A histidine sits in a loop of the target, a bacterial N-acetylmuramoyl-L-alanine amidase, with arginines on the nearby strands and a glutamate a little further along the chain. A helical minibinder of 64 residues is modelled against this site. Every structure and every judgment of binding here comes from computation, not from experiment.

Target sequence: MMNHSKAVLWTVFGLLGWAFVAPTPSYAGQADVVGVEARKSSDATYRFSVTVSHADTGWDHYADAWQVIGPDGAVLGERILAHPHVNEQPFTRSLSGVGIPNGITSVTVRARDLVHGFGGQEIAIDLPEKIGDVATAP

Starting binder sequence: PNEGLSPEEKAENIKIRNALVDKLDDAILEVIKLDKEGKISSEDAGKMIMMLLIIHGIVVYIFN

Structure prediction before any mutation:
Amino acid sequence: MMNHSKAVLWTVFGLLGWAFVAPTPSYAGQADVVGVEARKSSDATYRFSVTVSHADTGWDHYADAWQVIGPDGAVLGERILAHPHVNEQPFTRSLSGVGIPNGITSVTVRARDLVHGFGGQEIAIDLPEKIGDVATAP
Amino acid sequence: PNEGLSPEEKAENIKIRNALVDKLDDAILEVIKLDKEGKISSEDAGKMIMMLLIIHGIVVYIFN
């Protein structure tokens, strides 16, 4: 099916794009969230810019997502990190249009890697109160 | 690269890098979605993703 073809395609392009990376085993820990910026875009919608640090080594081991988590553990937003970032560490990616109900005033951001899953550093952030305001954490 | 630049110039380059690569990665995700939906061929999706990754690497080299 197309998913298997996409997996093969991603592997080939990723290897070609990262041919300069040393083949050594990763000394990587878990994917760490090291910075978060939240901007209130509308009454219940936010833009997140999240900085992740992870010793990506290639298609077998890279940070593959970060998530915005509500106080009850619900995933309110997820940014897919579609390829390795071996030479771009730390790196920042954003997600617009994250819907967060008005009763929620703080969220936690976490990152996932292919080998360890979650479990690296997470950052909690208090959401900005007014449209156009920006909050940063730590 | 950022050699010989002031701290302010380096910060501006990283900002430009992040803005550009964020959009390039958005485009990659959209191509994946279109391929999954059958709106483009997997062959065409692969070509587009390859070119986007090449541009991504160039941006990181220039502004990192």

All edits are to the binder. Each mutant is made from, and compared with, the working design, which is the best so far and is initially the starting binder.

## Lys47Met and Val60Arg

On the second helix, Val60 rests against the target's Glu88, while Lys47 has no steady partner. What do Lys47Met and Val60Arg do together?

They bring a predicted loss. An arginine near a glutamate looks attractive, but the mutant cannot be placed on the target with confidence, and neither edit can be blamed separately.

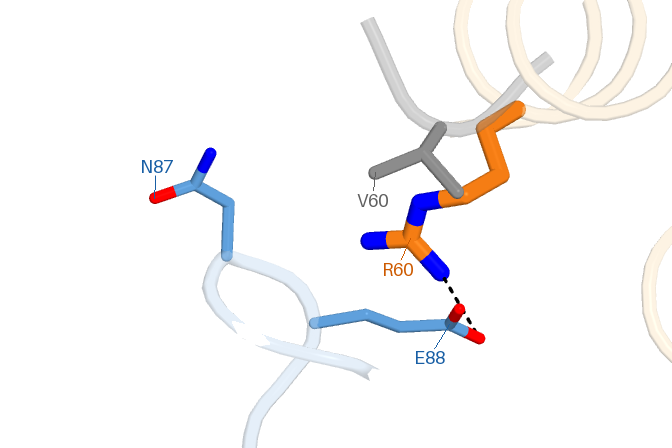
Val60Arg near the target's Asn87 and Glu88, with the old side chain gray, the new one orange and target residues blue. Only one of the repeated predictions is pictured each time, with dashes for its possible hydrogen bonds; only those that persist from model to model count as bonds in the text.

## Leu53Ser

Leu53, on the second helix, lies against the target's His83. How does Leu53Ser fare?

The mutant is a poorer predicted binder, with no reliable binding position. Serine is small and polar, so it probably cannot cover the histidine ring as leucine does.

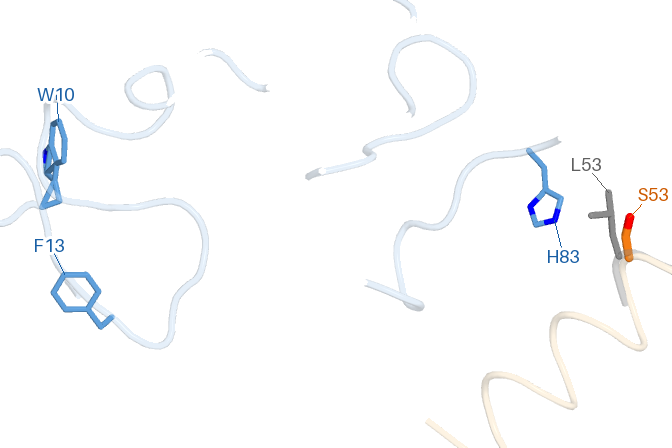
Leu53Ser with the target's Trp10, Phe13 and His83.

## Asp22Asn

On the first helix, Asp22 forms salt bridges with the target's Arg47 and Arg79 and hydrogen bonds with its Ser94. What happens when Asp22Asn removes the charge?

Predicted binding is about the same, and the edit is not kept. The binder shifts and the salt bridges go, but asparagine still bonds to the Ser94 backbone, while its own backbone bonds to Arg79. These contacts may compensate.

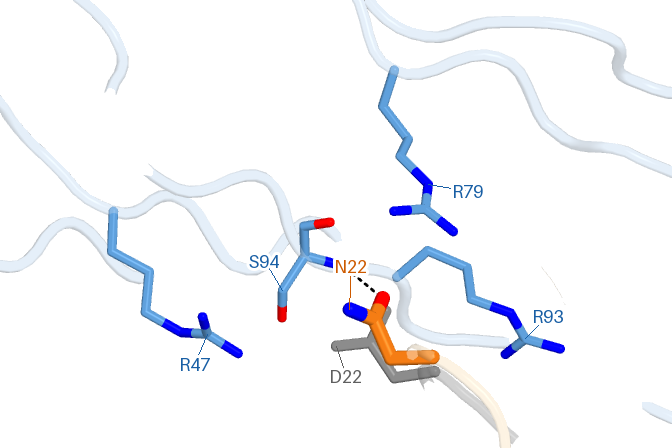
Asp22Asn among the target's Arg47, Arg79, Arg93 and Ser94.

## His56Arg

His56, on the second helix, sits against the target's His83 and hydrogen-bonds to its Arg93. What follows from His56Arg?

This mutant is expected to be a weaker binder. Its placement is uncertain, but a likely explanation is that arginine replaces a compact ring with a long, positive side chain that Arg93 would repel.

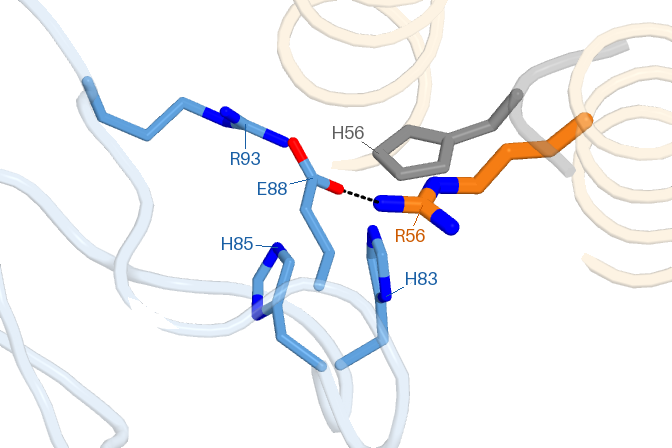
His56Arg with the target's His83, His85, Glu88 and Arg93.

## Asp25Trp and Ser42Phe

Asp25, on the first helix, touches and hydrogen-bonds to the target's His83 and forms a salt bridge with its Arg93. Ser42, on the second, makes no lasting contact. What is the effect of Asp25Trp with Ser42Phe?

The pair gives a predicted loss and leaves no dependable model of the complex. A bulky, uncharged ring in the aspartate's polar site is the likelier cause, though the edits are not separated.

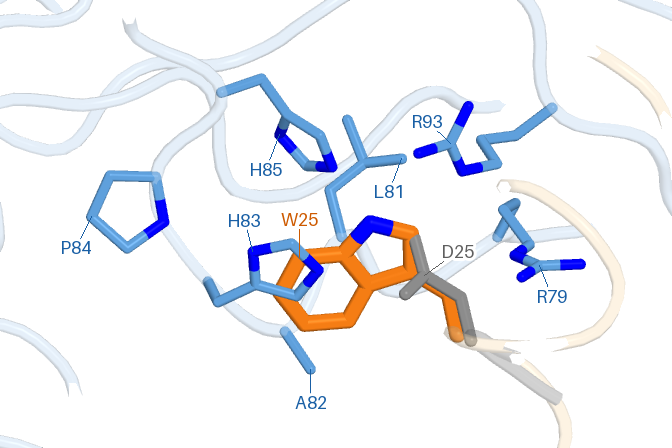
Asp25Trp laid onto the earlier design's pose, near the target's His83, His85 and Arg93.

## Ile32Val

Ile32, on the first helix, only grazes the target's Ala82. Does trimming it with Ile32Val matter?

It does: the mutant is a poorer predicted binder and cannot be docked convincingly. So faint a contact does not explain the result.

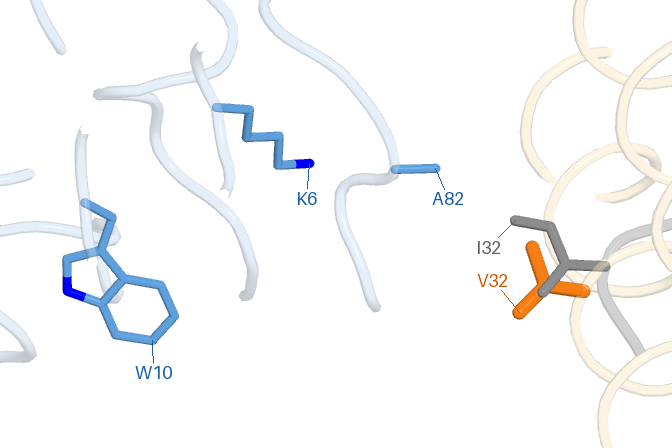
Ile32Val with the target's Lys6, Trp10 and Ala82.

## Val21Tyr

Val21, on the first helix, leans on the target's Arg93. What does the larger side chain of Val21Tyr do?

It leaves predicted binding roughly level. Tyrosine reaches the target's Glu88 as well as Arg93, and a shift brings the binder's Ile28 against the target's Ala82. Extra contact alone need not improve a design.

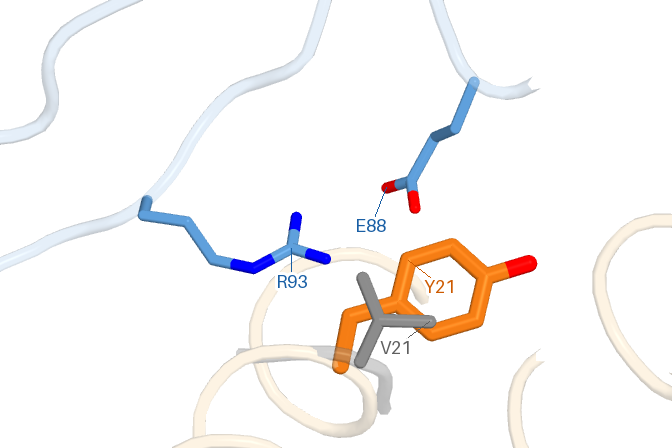
Val21Tyr beside the target's Glu88 and Arg93.

## Asp25Glu

Asp25 links the target's His83 and Arg93. How does the binder respond when Asp25Glu lengthens this acid?

There is no clear predicted gain or loss. In a shifted arrangement, glutamate keeps the Arg93 salt bridge, lies along the target's Leu81, Ala82 and His83, and hydrogen-bonds to its His85 and Ala82 backbone. The binder's Ile28 also meets Ala82, and its His56 bonds to the target's Glu88. The site seems to accept extra length when the charge remains.

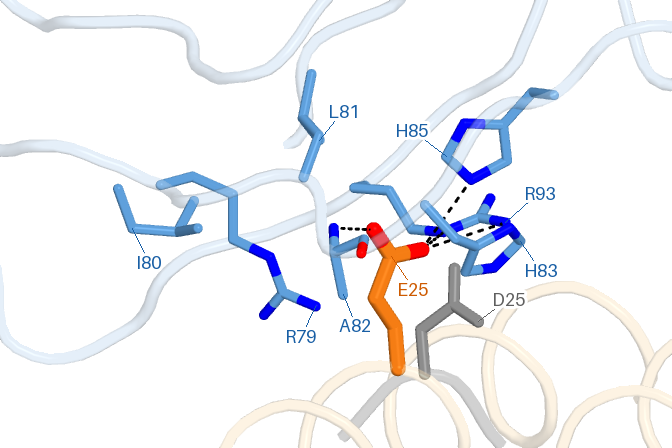
Asp25Glu with the target's Leu81, Ala82, His83, His85 and Arg93.

## Ser42Glu

Ser42 has no steady hold on the target. What comes of adding a charge with Ser42Glu?

Predicted binding hardly changes. The binder moves, and its Asp25 settles against the target's Arg93, but the glutamate finds no lasting partner, which probably explains the indifference.

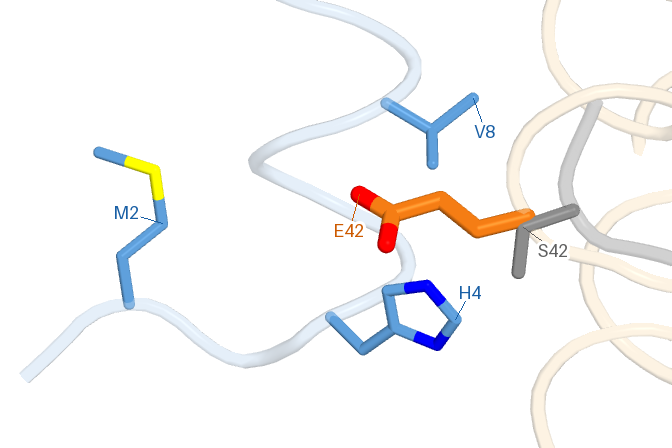
Ser42Glu with the target's Met2, His4 and Val8.

## Ile32Leu and Ala45Ser

Ile32 brushes the target's Ala82, and Ala45, on the second helix, makes no regular contact. Where do Ile32Leu and Ala45Ser lead?

The mutant is expected to bind about as well as the working design. Leucine still just reaches Ala82, serine stays unengaged, and a shift again sets the binder's Asp25 against the target's Arg93. Given the valine result, position 32 may need the bulk that leucine and isoleucine share.

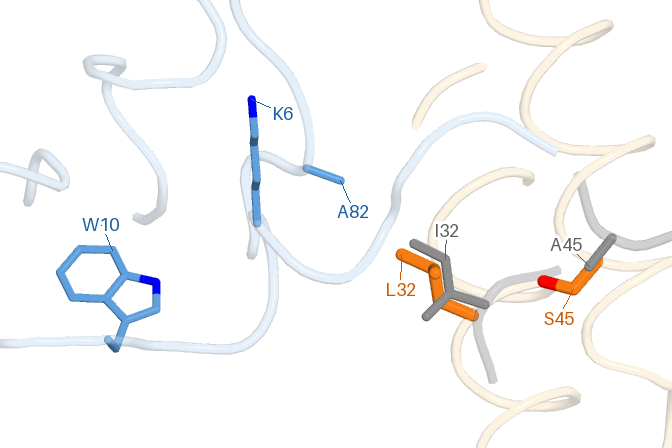
Ile32Leu and Ala45Ser with the target's Lys6, Trp10 and Ala82.

## Asp22Leu

Asp22 makes polar contacts with the target's Arg47, Arg79 and Ser94. What if Asp22Leu puts a hydrocarbon there?

The prediction stays about even. Leucine gives up the salt bridges and hydrogen bonds and rests against the target's Arg93 and Ser94. Like asparagine, it suggests that this charge is dispensable when other contacts are available.

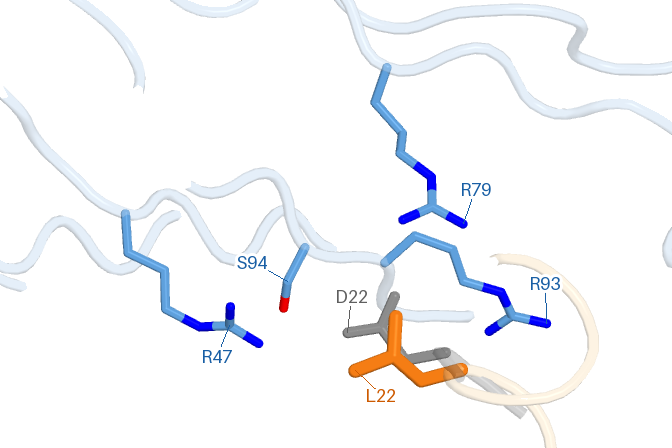
Asp22Leu among the target's Arg47, Arg79, Arg93 and Ser94.

## Arg17Lys

Arg17, on the first helix, only skims the target's Glu88 and Pro90. How does Arg17Lys compare?

It is a similar predicted binder, so the starting sequence remains the working design. Lysine lies against Glu88 and forms a salt bridge, perhaps worth little because water competes for both charges.

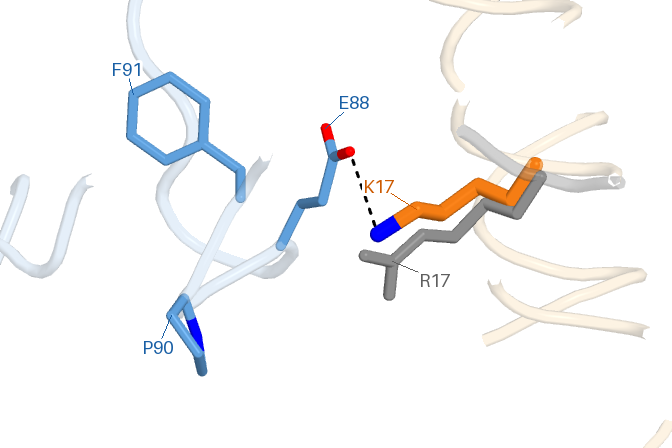
Arg17Lys near the target's Glu88, Pro90 and Phe91.

## Asp25His and Lys36Ala

Asp25 engages the target's His83 and Arg93, whereas Lys36, further along the first helix, has no stable contact. What results from Asp25His with Lys36Ala?

The result is a predicted loss, with no trustworthy binding position. Histidine cannot offer Arg93 a negative charge, a plausible cause, although Lys36Ala may contribute.

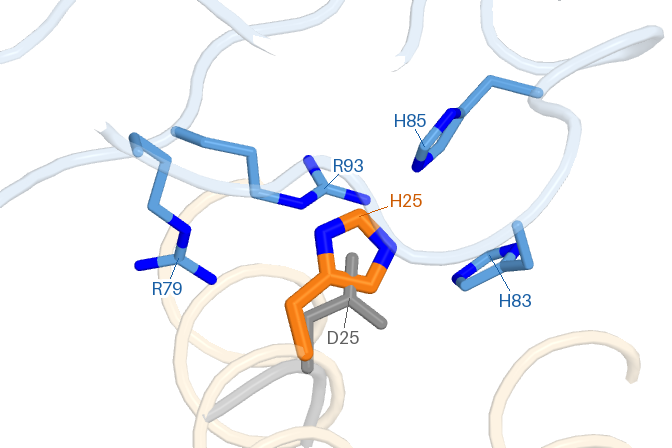
Asp25His laid onto the earlier design's pose, with the target's Arg79, His83, His85 and Arg93.

## Leu20Ile

Leu20, on the first helix, does not consistently touch the target. Does Leu20Ile make a difference?

Yes, the mutant is a better predicted binder and becomes the working design. Isoleucine has no steady target partner either, so the contacts do not explain the gain. An effect on the binder's own packing is possible.

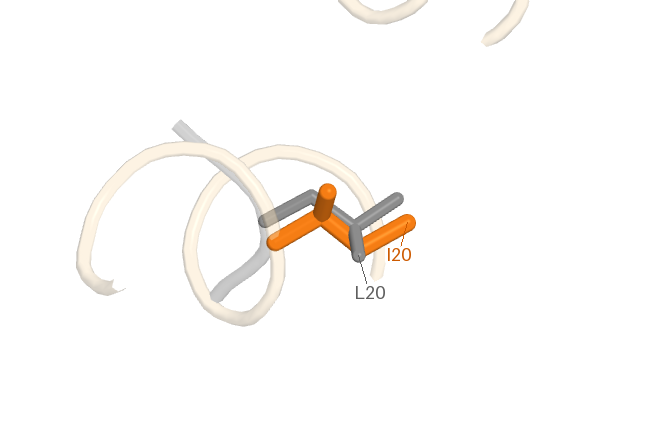
Leu20Ile, with the old binder laid onto the new pose and no target residue close enough to draw.

## Asp26Gln

Asp26, on the first helix, forms a salt bridge with the target's Arg79. What happens with the neutral amide of Asp26Gln?

Predicted binding is essentially unchanged, and the working design keeps aspartate. Glutamine only brushes the target's Arg79 and Ser94, and the binder's Asp22 loses its bridge to the target's Arg47. These charge pairs appear to contribute little.

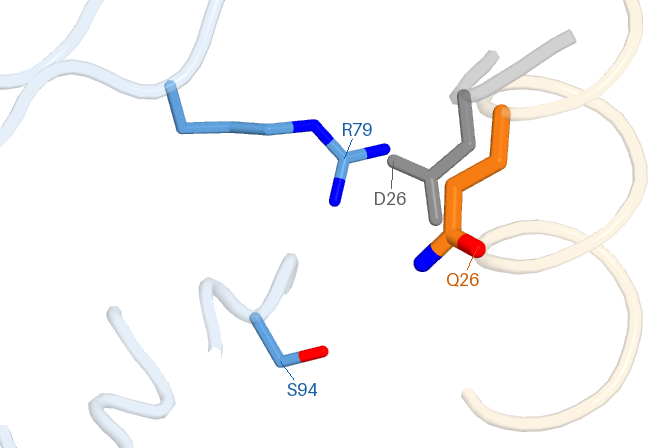
Asp26Gln beside the target's Arg79 and Ser94.

## Val21Gly and Ser42Thr

Val21 rests on the target's Arg93, and Ser42 lacks a regular partner. How do Val21Gly and Ser42Thr fare together?

They give a large predicted gain, and both join Leu20Ile in the working design. Glycine scarcely reaches Arg93 and threonine makes no steady contact, but the binder repositions. Its Asn18 gains a hydrogen bond to the target's Thr92 backbone, and its His56 gains one to the target's Glu88. Meanwhile its Asp25 and Leu29 stop pressing on the target's His83 and Ala82, respectively.

Removing the valine side chain may allow a better seating than either valine or tyrosine permits, despite glycine's usual cost in a helix. Neither edit is tested alone, however, so the credit belongs to the pair.

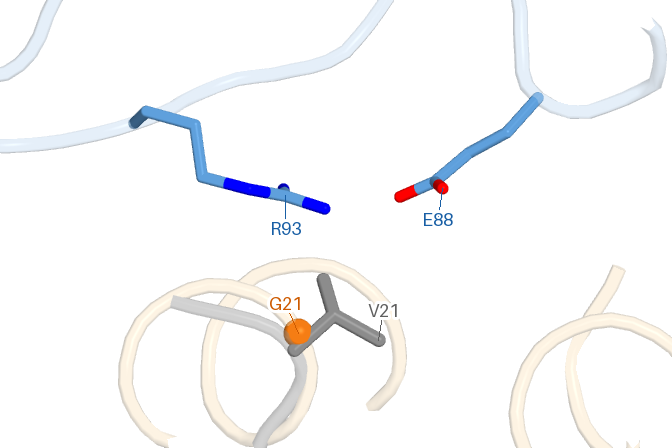
Val21Gly with the target's Glu88 and Arg93.

## Asn18Asp

Asn18, on the first helix, now touches the target's Thr92 and bonds to its backbone. What does Asn18Asp change?

It changes little in predicted binding and is not carried forward. Aspartate keeps the Thr92 contacts, touches the target's Phe91 and forms a salt bridge with its Arg93. It also sits near the target's negative Glu88, so attraction and repulsion may cancel.

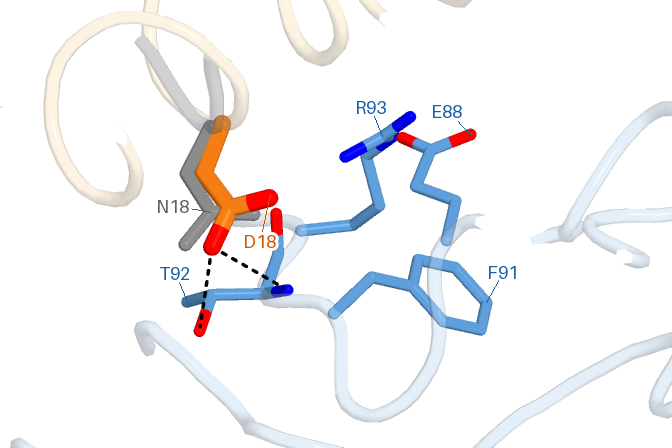
Asn18Asp among the target's Glu88, Phe91, Thr92 and Arg93.

## Asp22Thr and Asp25His

In the working design, Asp22 contacts the target's Arg47, Arg79, Arg93 and Ser94. Asp25 hydrogen-bonds to the target's His83 and His85 and pairs with Arg93. What follows from Asp22Thr with Asp25His?

The mutant is expected to be a much weaker binder, and its position on the target is unresolved. Since position 22 accepted other neutral residues earlier, suspicion falls on Asp25His, though threonine is never tested alone there.

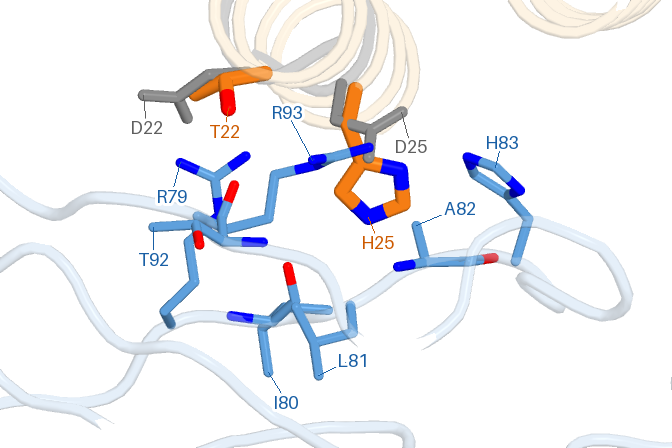
Asp22Thr and Asp25His laid onto the earlier design's pose, near the target's Arg79, His83, Thr92 and Arg93.

## Asp25Leu

Asp25 sits among the target's His83, His85 and Arg93. What does Asp25Leu, similar in shape but nonpolar, do by itself?

It causes a large predicted loss, and no convincing complex emerges. Leucine can form neither the hydrogen bonds nor the salt bridge. This single edit is the clearest sign that the position needs an acid, consistent with glutamate being its only tolerated replacement among those tried.

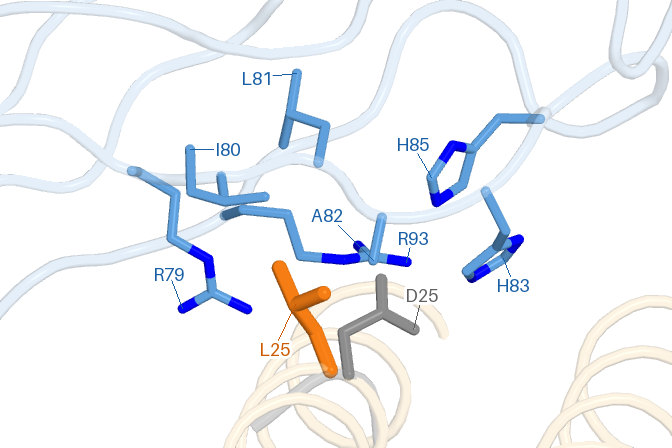
Asp25Leu laid onto the earlier design's pose, near the target's His83, His85 and Arg93.

## What this target wants

The best design overall carries Leu20Ile, Val21Gly and Ser42Thr. It is a far better predicted binder than the starting sequence, and its interface is modelled with confidence.

Final binder sequence: PNEGLSPEEKAENIKIRNAIGDKLDDAILEVIKLDKEGKISTEDAGKMIMMLLIIHGIVVYIFN

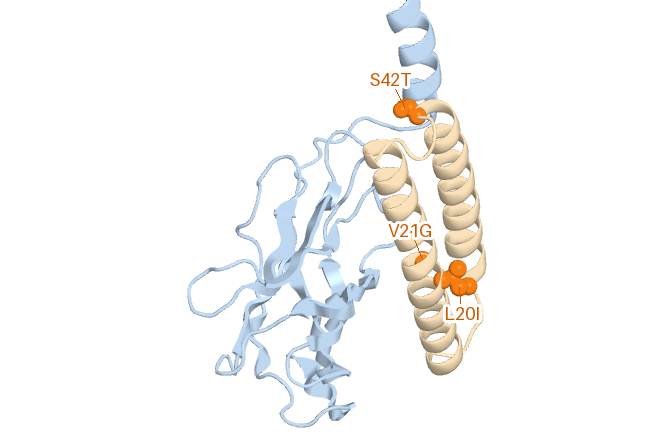
The whole final complex, with the target pale blue, the binder pale orange and the side chains that differ from the start as orange spheres.

Above all, the predictions favor an acid at binder position 25, where it meets the target's His83, His85 and Arg93. They also favor keeping the target's His83 covered by a hydrophobic leucine at binder position 53 and a histidine at 56, which additionally hydrogen-bonds to the target's Glu88 and Arg93.

Around this core, the binder's Arg17 and Val60 meet the target's Glu88, its Leu29 rests on the target's Ile80, and its Asn18 and Asn64 bond to the target backbone at Thr92 and Asn87, respectively. The binder's Asp22 and Asp26 pair with target arginines, but either charge can be removed with little predicted effect.

The predicted gains come from positions with little direct contact in the final complex: isoleucine at 20, and glycine at 21 together with threonine at 42. Added contacts, such as those of tyrosine at 21 or aspartate at 18, bring no clear predicted benefit. The predictions argue against a nonacidic residue at 25, serine at 53, arginine at 56, the shorter valine at 32, and the pairing of Lys47Met with Val60Arg.